The target is a DUF3168 domain-containing protein from the bacterium Cloacibacillus. The site of interest lies where one of its helices runs beside a beta strand.

Target sequence, possibly one domain of the protein: MSMFSRHAELYAALKNDAALSAVITGIYDMPPDNAASPYMQVGDTQEVSDDLLNNTGAEITTTLHIWSRYAGRKEILQINNLIFAALPEWALYDGIEIIRDSAEPDWWHGVIDIRYYEYR

Starting minibinder, 71 residues: QIDREMTLAEIYAFIADEIGPDSRIKLRAYPAEPPGKKLKVKSQSREDNVVTLEVEAPDGEIHTIEGTLLN

Computed backbone of the complex, before any changes:
């Protein structure tokens, strides 16, 4: 049983990974308005109900975001690959959605769902 | 490409190319794998907006890699 949040451990694992740090300009909870491409944001956490744990813990979903001005999906896929290598062994990777929001036409956006368990 | 060994990153790039450029996509692996592990492609199929690869992990287990074209 961990004495500190797995969310904080996940954030630290991503922030301290050398290969990932060499490619992204920053990793943020709340990115600044002028964040340079490419960057990551650690998004909200959400508890997913897990009756199998009998109230001894919860299944948690955390969203990771990749923002890139590279023309196409290549940079996001590269960063996604580096995230795979940086994740703690307890963090389950559900997938990535790569989109281009019409309101942000200069940016490609990757949305990754990470799932893990928290006890107590 | 049957029996070719590829990392998850290479498979995602292959599926993205099959779906097409400038398209919104969703890529999923069942179960998840570390991206550096070599996976042997056992089958490839496409039905409408979904490209599916079945791959063999080094431990012999079959995993599914799926790419979906989003509207």
């Amino acid at each position: 049983m961990s004495m500190f949040s797995r969310h904080a451990e996940l954030y630290a694992a991503l922030k301290n990974d050398a290969a990932l740090s060499a490619v992204i300009t920053g990793i943020y909870d709340m990115p600044p308005d002028n964040a340079a491409s490419p960057y990551m944001q650690v998004g909200d956490t959400q508890e997913v109900s897990d009756d199998l744990l009998n109230n001894t813990g919860a299944e948690i979903t955390t969203t990771l975001h990749i923002w890139s001005r590279y023309a196409g999906r290549k940079e996001i896929l590269q960063i996604n690959n580096l995230i795979f290598a940086a994740l703690p062994e307890w963090a389950l990777y559900d997938g990535i959605e790569i989109i281009r929001d019409s309101a942000e036409p200069d940016w490609w956006h990757g949305v990754i769902d990470i799932r893990y368990y928290e006890y107590r | 490409q049957i029996d070719r060994e590829m990392t998850l990153a290479e498979i995602y790039a292959f599926i993205a190319d099959e779906i097409g450029p400038d398209s919104r996509i969703k890529l999923r692996a069942y179960p998840a794998e570390p991206p550096g592990k070599k996976l042997k492609v056992k089958s490839q199929s496409r039905e409408d907006n979904v490209v599916t690869l079945e791959v063999e992990a080094p431990d012999g287990e079959i995993h599914t890699i799926e790419g979906t074209l989003l509207n």

The target's helix presents R73, L77, N80, N81 and F84, and its strand includes Y93 through I99. The binder meets them with its first helix and its second strand. Below, residues numbered up to 71 are the binder's, and higher numbers are the target's.

All structures and binding effects here come from computation, not from experiments. Each variant is made from and compared with the reference, the best design so far, beginning with the starting minibinder.

Q: What do K26R and L53I do? K26 only grazes target I96 and E97, and L53 makes no lasting contact.

A: Predicted affinity is about the same, so the reference stays. R26 forms a salt bridge with E97, and R28 gains a hydrogen bond to the D94 backbone. These polar contacts may only just repay the cost of displacing water.

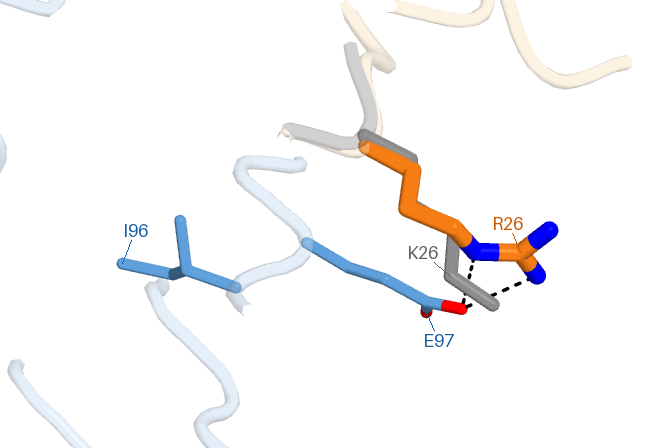
K26R beside target I96 and E97, with the old side chain in gray, the new one in orange and target residues in blue. Dashes in these pictures mark polar contacts in a single prediction; the text counts only contacts that most of the models share.

Q: A16, in the first helix, hydrogen-bonds through its backbone to target R73. How does A16Q fare?

A: Predicted affinity is lower, and the variant cannot be placed reliably on the target. Glutamine may need more room than this spot offers.

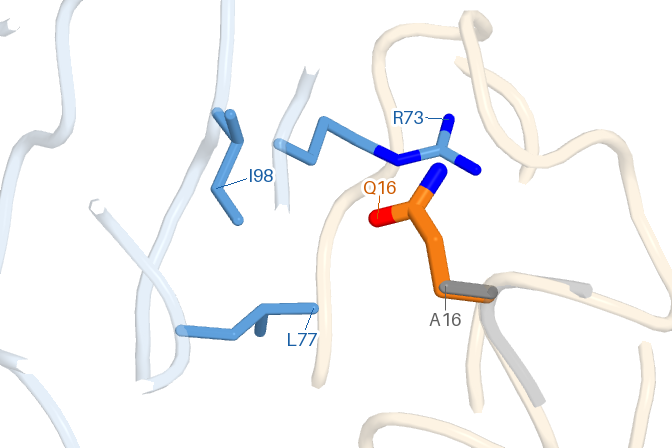
A16Q overlaid on the reference pose, near target R73, L77 and I98.

Q: What about I2A with Y12F? I2 is a loop residue off the interface, while Y12, on the helix, rests against target F84 and I96.

A: Predicted affinity hardly moves, and neither mutation is kept. F12 lightly brushes L77, N80 and Y93. The tyrosine hydroxyl appears dispensable here.

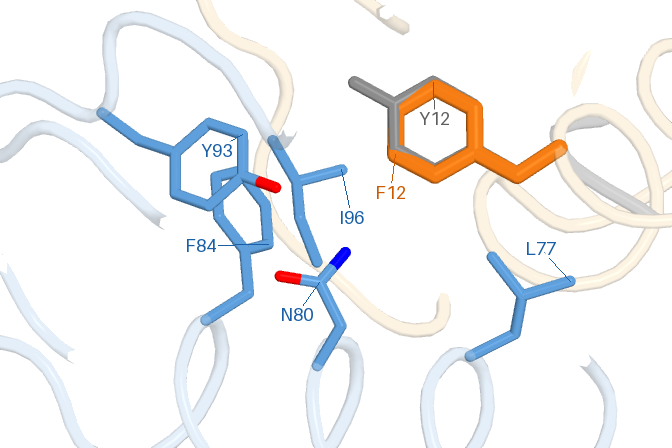
Y12F among target L77, N80, F84, Y93 and I96.

Q: Loop residue P21 skims target R73, and strand residue L27 holds I96 through both backbone and side chain. What follows from P21H and L27W?

A: The pair has lower predicted affinity and no well-defined binding mode. Tryptophan could crowd the paired strands, though losing proline's rigidity could also matter.

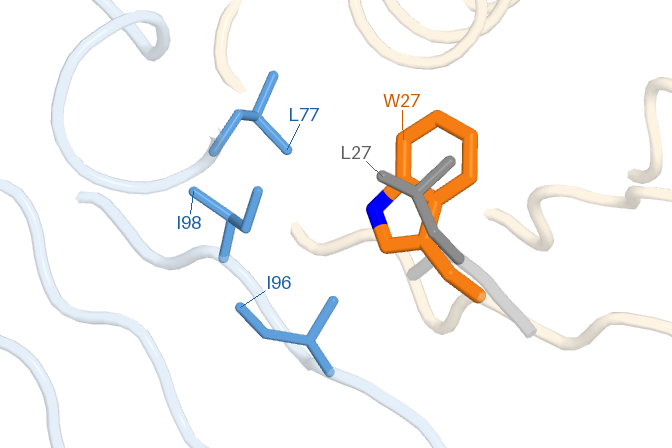
L27W near target L77, I96 and I98.

Q: What if S23V accompanies K26R? The loop backbone at S23 hydrogen-bonds to target R73, and K26 just reaches I96 and E97.

A: Predicted affinity is essentially unchanged, and the reference stands. V23 keeps the hydrogen bond, which needs no serine side chain, and R26 again pairs with E97.

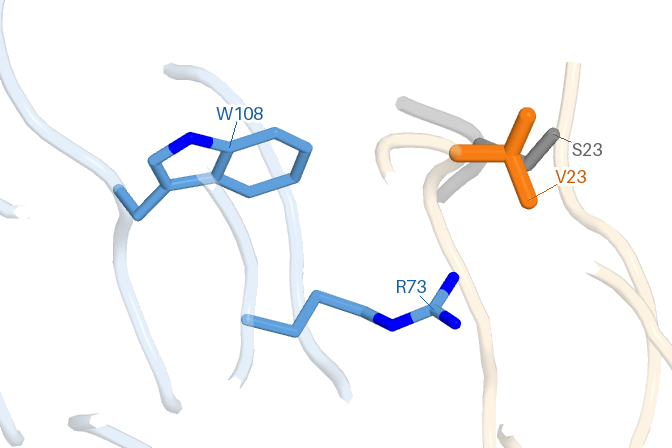
S23V beside target R73 and W108.

Q: How about L8Y and L27E? L8 leans from the helix onto target F84, and L27 lies against I96.

A: Predicted affinity is lower, with the binder's placement uncertain. A charge beside hydrophobic I96 is a plausible cause, but the larger ring at position 8 may contribute.

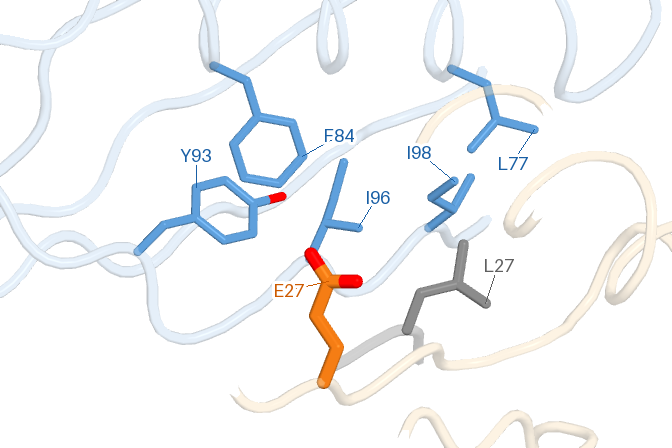
L27E overlaid on the reference pose, near target L77, I96 and I98.

Q: What do Y12I, I25W and P35F do together? Y12 contacts target F84 and I96, and loop residue P35 also meets F84. I25 sits against R73 and I98, pairing its backbone with the latter.

A: They give lower predicted affinity, and no dependable complex emerges. Reshaping several contact residues at once probably spoils the fit, but none can be singled out.

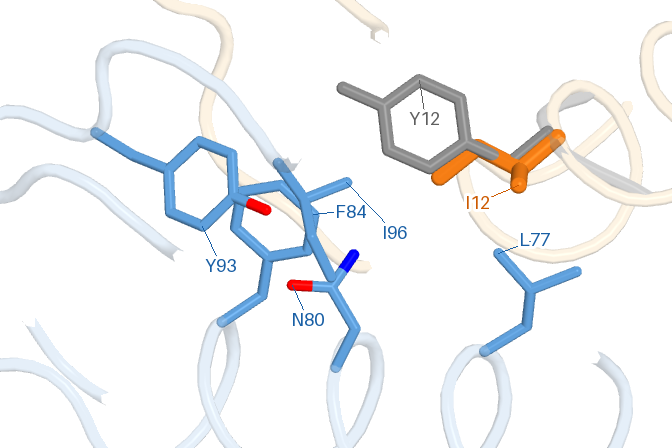
Y12I overlaid on the reference pose, near target F84, Y93 and I96.

Q: The A16 backbone bonds to target R73, which neighboring D17 only grazes. What happens with A16W and D17W?

A: Predicted affinity comes out lower, without a clear bound arrangement. As with A16Q, crowding at position 16 is a reasonable guess, although D17W also removes a negative charge near R73.

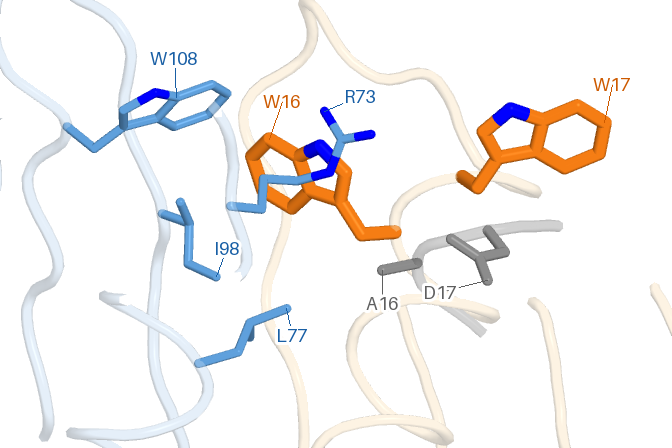
A16W and D17W near target R73, L77, I98 and W108.

Q: Neither P31 nor E33, both in a loop, touches the target consistently. What comes of P31M and E33R?

A: Predicted affinity is higher, and this variant becomes the reference. M31 settles against target F84 and R33 against E89. The binder shifts, gaining a salt bridge from R24 to E97 while Y12 and P35 leave F84. Methionine suits an aromatic neighbor and arginine an acidic one, so either mutation could be responsible.

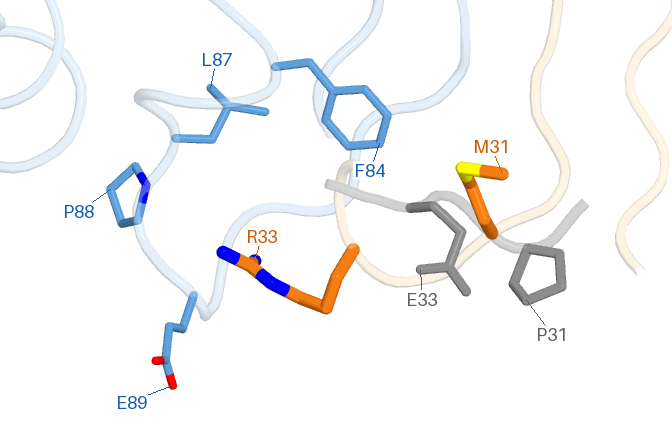
P31M and E33R beside target F84, L87, P88 and E89.

Q: What about Y12K, A13Q and P35L? Y12 now contacts target L77 and hydrogen-bonds to Y93, A13 skims L77, and P35 has no regular partner.

A: Predicted affinity is far lower, and the binding mode is unresolved. Putting charged lysine in place of a ring near L77 is a likely cost, though the other mutations may add to it.

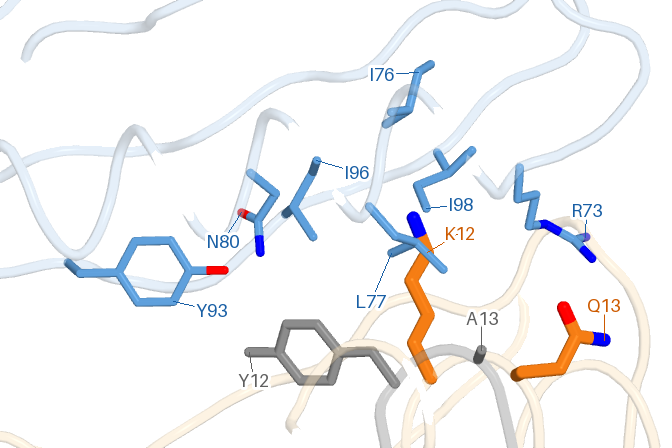
Y12K and A13Q overlaid on the reference pose, near target L77, N80 and Y93.

Q: I11 in the helix and A29 just beyond the second strand make no lasting target contact. How do I11L and A29P fare?

A: The variant has higher predicted affinity, and both mutations carry forward. P29 nestles against target F84 and Y93, while L11 stays off the interface. K26 loses a hydrogen bond to the D94 backbone, but R28 is no longer close to like-charged target R115. Proline stacks well on aromatic rings, which could explain the gain, though I11L is not tested separately.

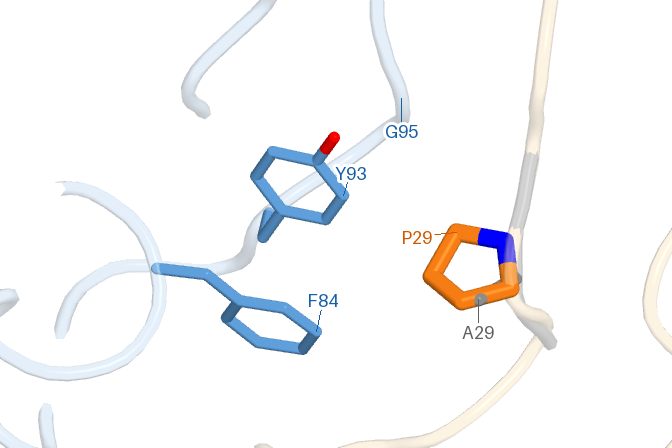
A29P beside target F84, Y93 and G95.

Q: What does K26R do alongside A57D? K26 now lies against target E97 and forms a salt bridge with D113, while A57 is on a strand outside the interface.

A: Predicted affinity is much lower, and the complex is poorly defined. Since K26R is tolerated in earlier variants, suspicion falls on aspartate, a poor strand former that may disturb the fold. Changing the partner of D113 could also matter.

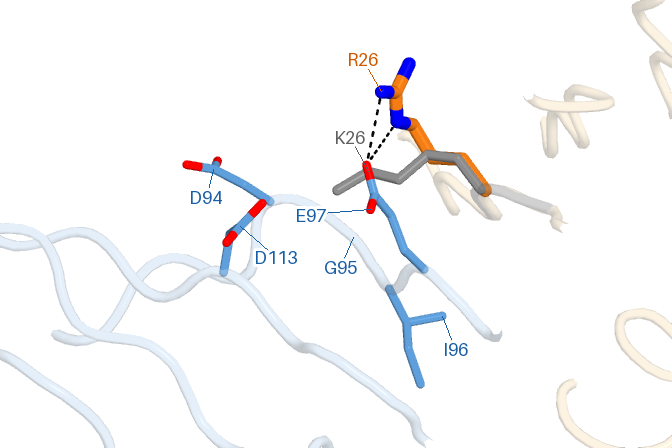
K26R near target D94, E97 and D113.

Q: P21 brushes target R73 and W108, and P29 rests on F84 and Y93. What is the effect of P21R and P29Q?

A: The result is far lower predicted affinity, with no trustworthy placement. Removing both prolines may loosen the loops, and glutamine is probably a poorer match for the aromatic patch.

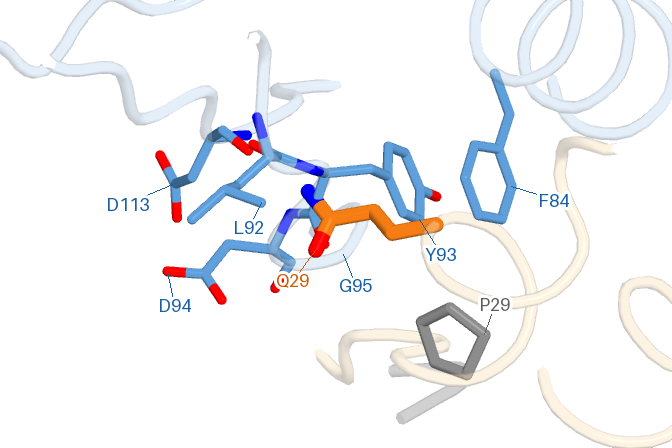
P29Q overlaid on the reference pose, near target F84, Y93 and D94.

Q: What about R4P alone, at a first-strand position with no stable target contact?

A: Predicted affinity is far lower. P4 stays off the target too, and R33 gains a hydrogen bond to the P88 backbone, so the contacts do not explain the drop. Proline lacks a backbone NH and may disrupt the binder's own sheet.

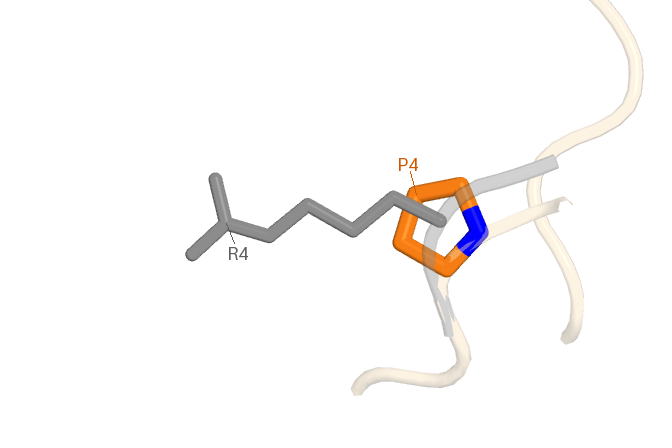
R4P, with no target residue near enough to draw.

Q: Y12 currently rests against target L77. What does Y12F do by itself?

A: Predicted affinity is higher, making this the new reference. F12 keeps the L77 contact, while the binder's R28, M31 and R33 lose contacts with D94, F84 and E89, respectively. Those losses hardly account for a gain. Shedding the hydroxyl may suit a hydrophobic neighbor in this pose, whereas the earlier neutral result involves a different reference and includes I2A.

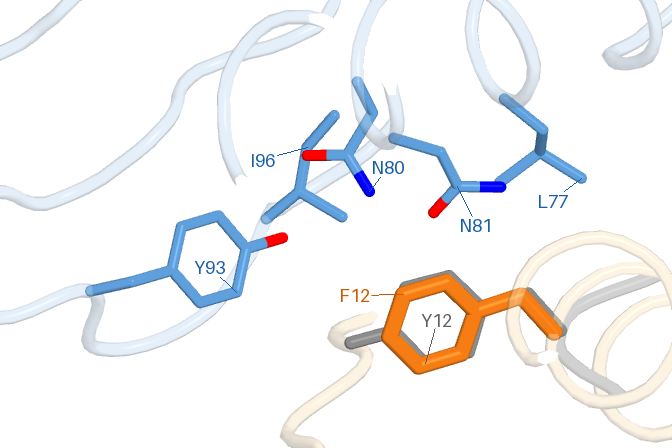
Y12F among target L77, N80, N81, Y93 and I96.

Q: What happens with A9M, R24M and K26R? A9, on the helix, touches target N81. Loop residue R24 forms a salt bridge with E97 and lies on I99, while K26 contacts I96 and E97 and pairs with D113.

A: Together they yield higher predicted affinity, and all three are kept. M9 spreads across N80, N81, F84 and Y93, M24 lies along I99 and R100, and R26 takes over the E97 salt bridge. The binder shifts, bringing L8 onto Y93 and moving F12 from L77 to Y93 and I96, while D22 loses a salt bridge to R100. Broader hydrophobic packing is a likely reason, with the credit impossible to divide.

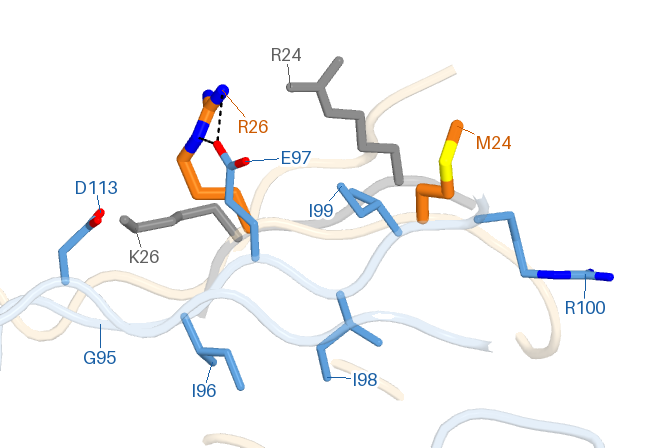
R24M and K26R near target E97, I99, R100 and D113.

Q: L27 pairs with target I96, and P29 now sits against D94. How do L27Y and P29L fare?

A: Predicted affinity is much lower. Y27 keeps the backbone pairing and also reaches I98, and L29 meets Y93. However, L8 and M9 lose Y93, and F12 loses I96. The larger side chains may displace the helix, consistent with the crowding suspected for L27W.

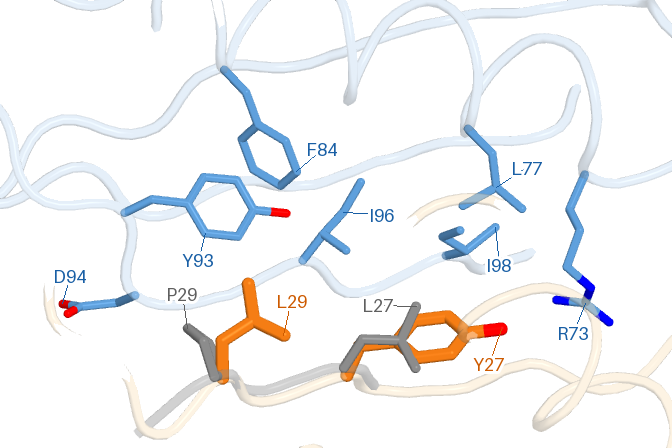
L27Y and P29L near target Y93, D94, I96 and I98.

Q: What do I19L in the helix and D59S in a loop do? Neither original residue steadily contacts the target.

A: They leave predicted affinity far lower. Both positions remain off the interface, yet L8 loses target Y93 and R33 loses its hydrogen bond to the E89 backbone. An indirect effect on the binder's shape is possible, but the cause is unclear.

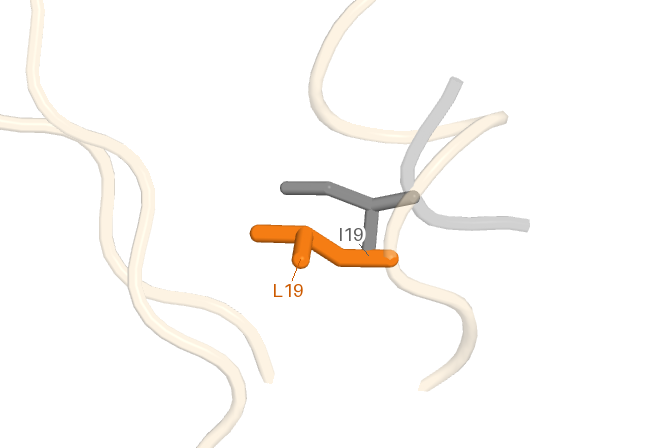
I19L, with no target residue close enough to show.

Q: And E47K with N49D, at strand and loop positions that have no regular target partner?

A: Predicted affinity stays about level, and the reference is retained. Neither new charge engages the target, which may be why they matter little, although L8 loses its contact with Y93.

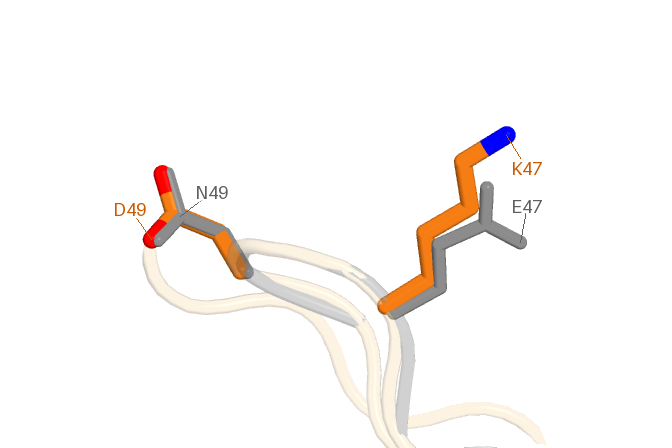
E47K and N49D, with no target residue within drawing range.

The best design overall carries A9M, I11L, Y12F, R24M, K26R, A29P, P31M and E33R, and its predicted affinity is far higher than that of the start.

Final sequence: QIDREMTLMELFAFIADEIGPDSMIRLRPYMARPPGKKLKVKSQSREDNVVTLEVEAPDGEIHTIEGTLLN

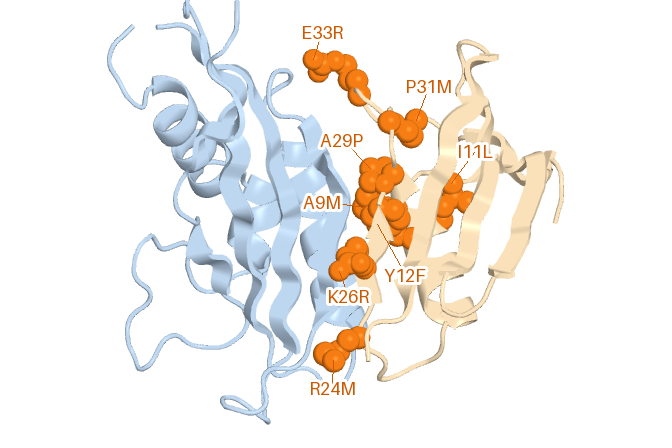
The final complex, with the target in pale blue, the binder in pale orange and side chains that differ from the start as orange spheres.

For this target, the predictions favor a paired strand backed by a hydrophobic helix face. In the confidently modelled final complex, binder I25 and L27 pair their backbones with target I98 and I96, and medium-sized aliphatic side chains appear to suit both positions. The backbones of A16, G20 and S23 hold target R73, with alanine preferred to the larger residues tried at 16. Leucine at 8, methionine at 9 and phenylalanine at 12 together cover target F84, Y93 and I96.

Around that core, the favored design places methionine at 24 against target I99, arginines at 26 and 28 opposite acidic E97 and D113, a compact proline at 29 and arginine at 33 by the E89 backbone. An added salt bridge does not necessarily raise predicted affinity, and a mutation's value can depend on the design it enters.

The predictions disfavor variants with extra bulk at 16, 25 or 27, a charge at 12 or 27, or replacements for the prolines at 21 and 29, though most of that evidence comes from combined mutations. They also argue for care away from the interface, where proline or aspartate in a strand, or even the mild-looking pairing of I19L and D59S, comes with a large loss of predicted affinity.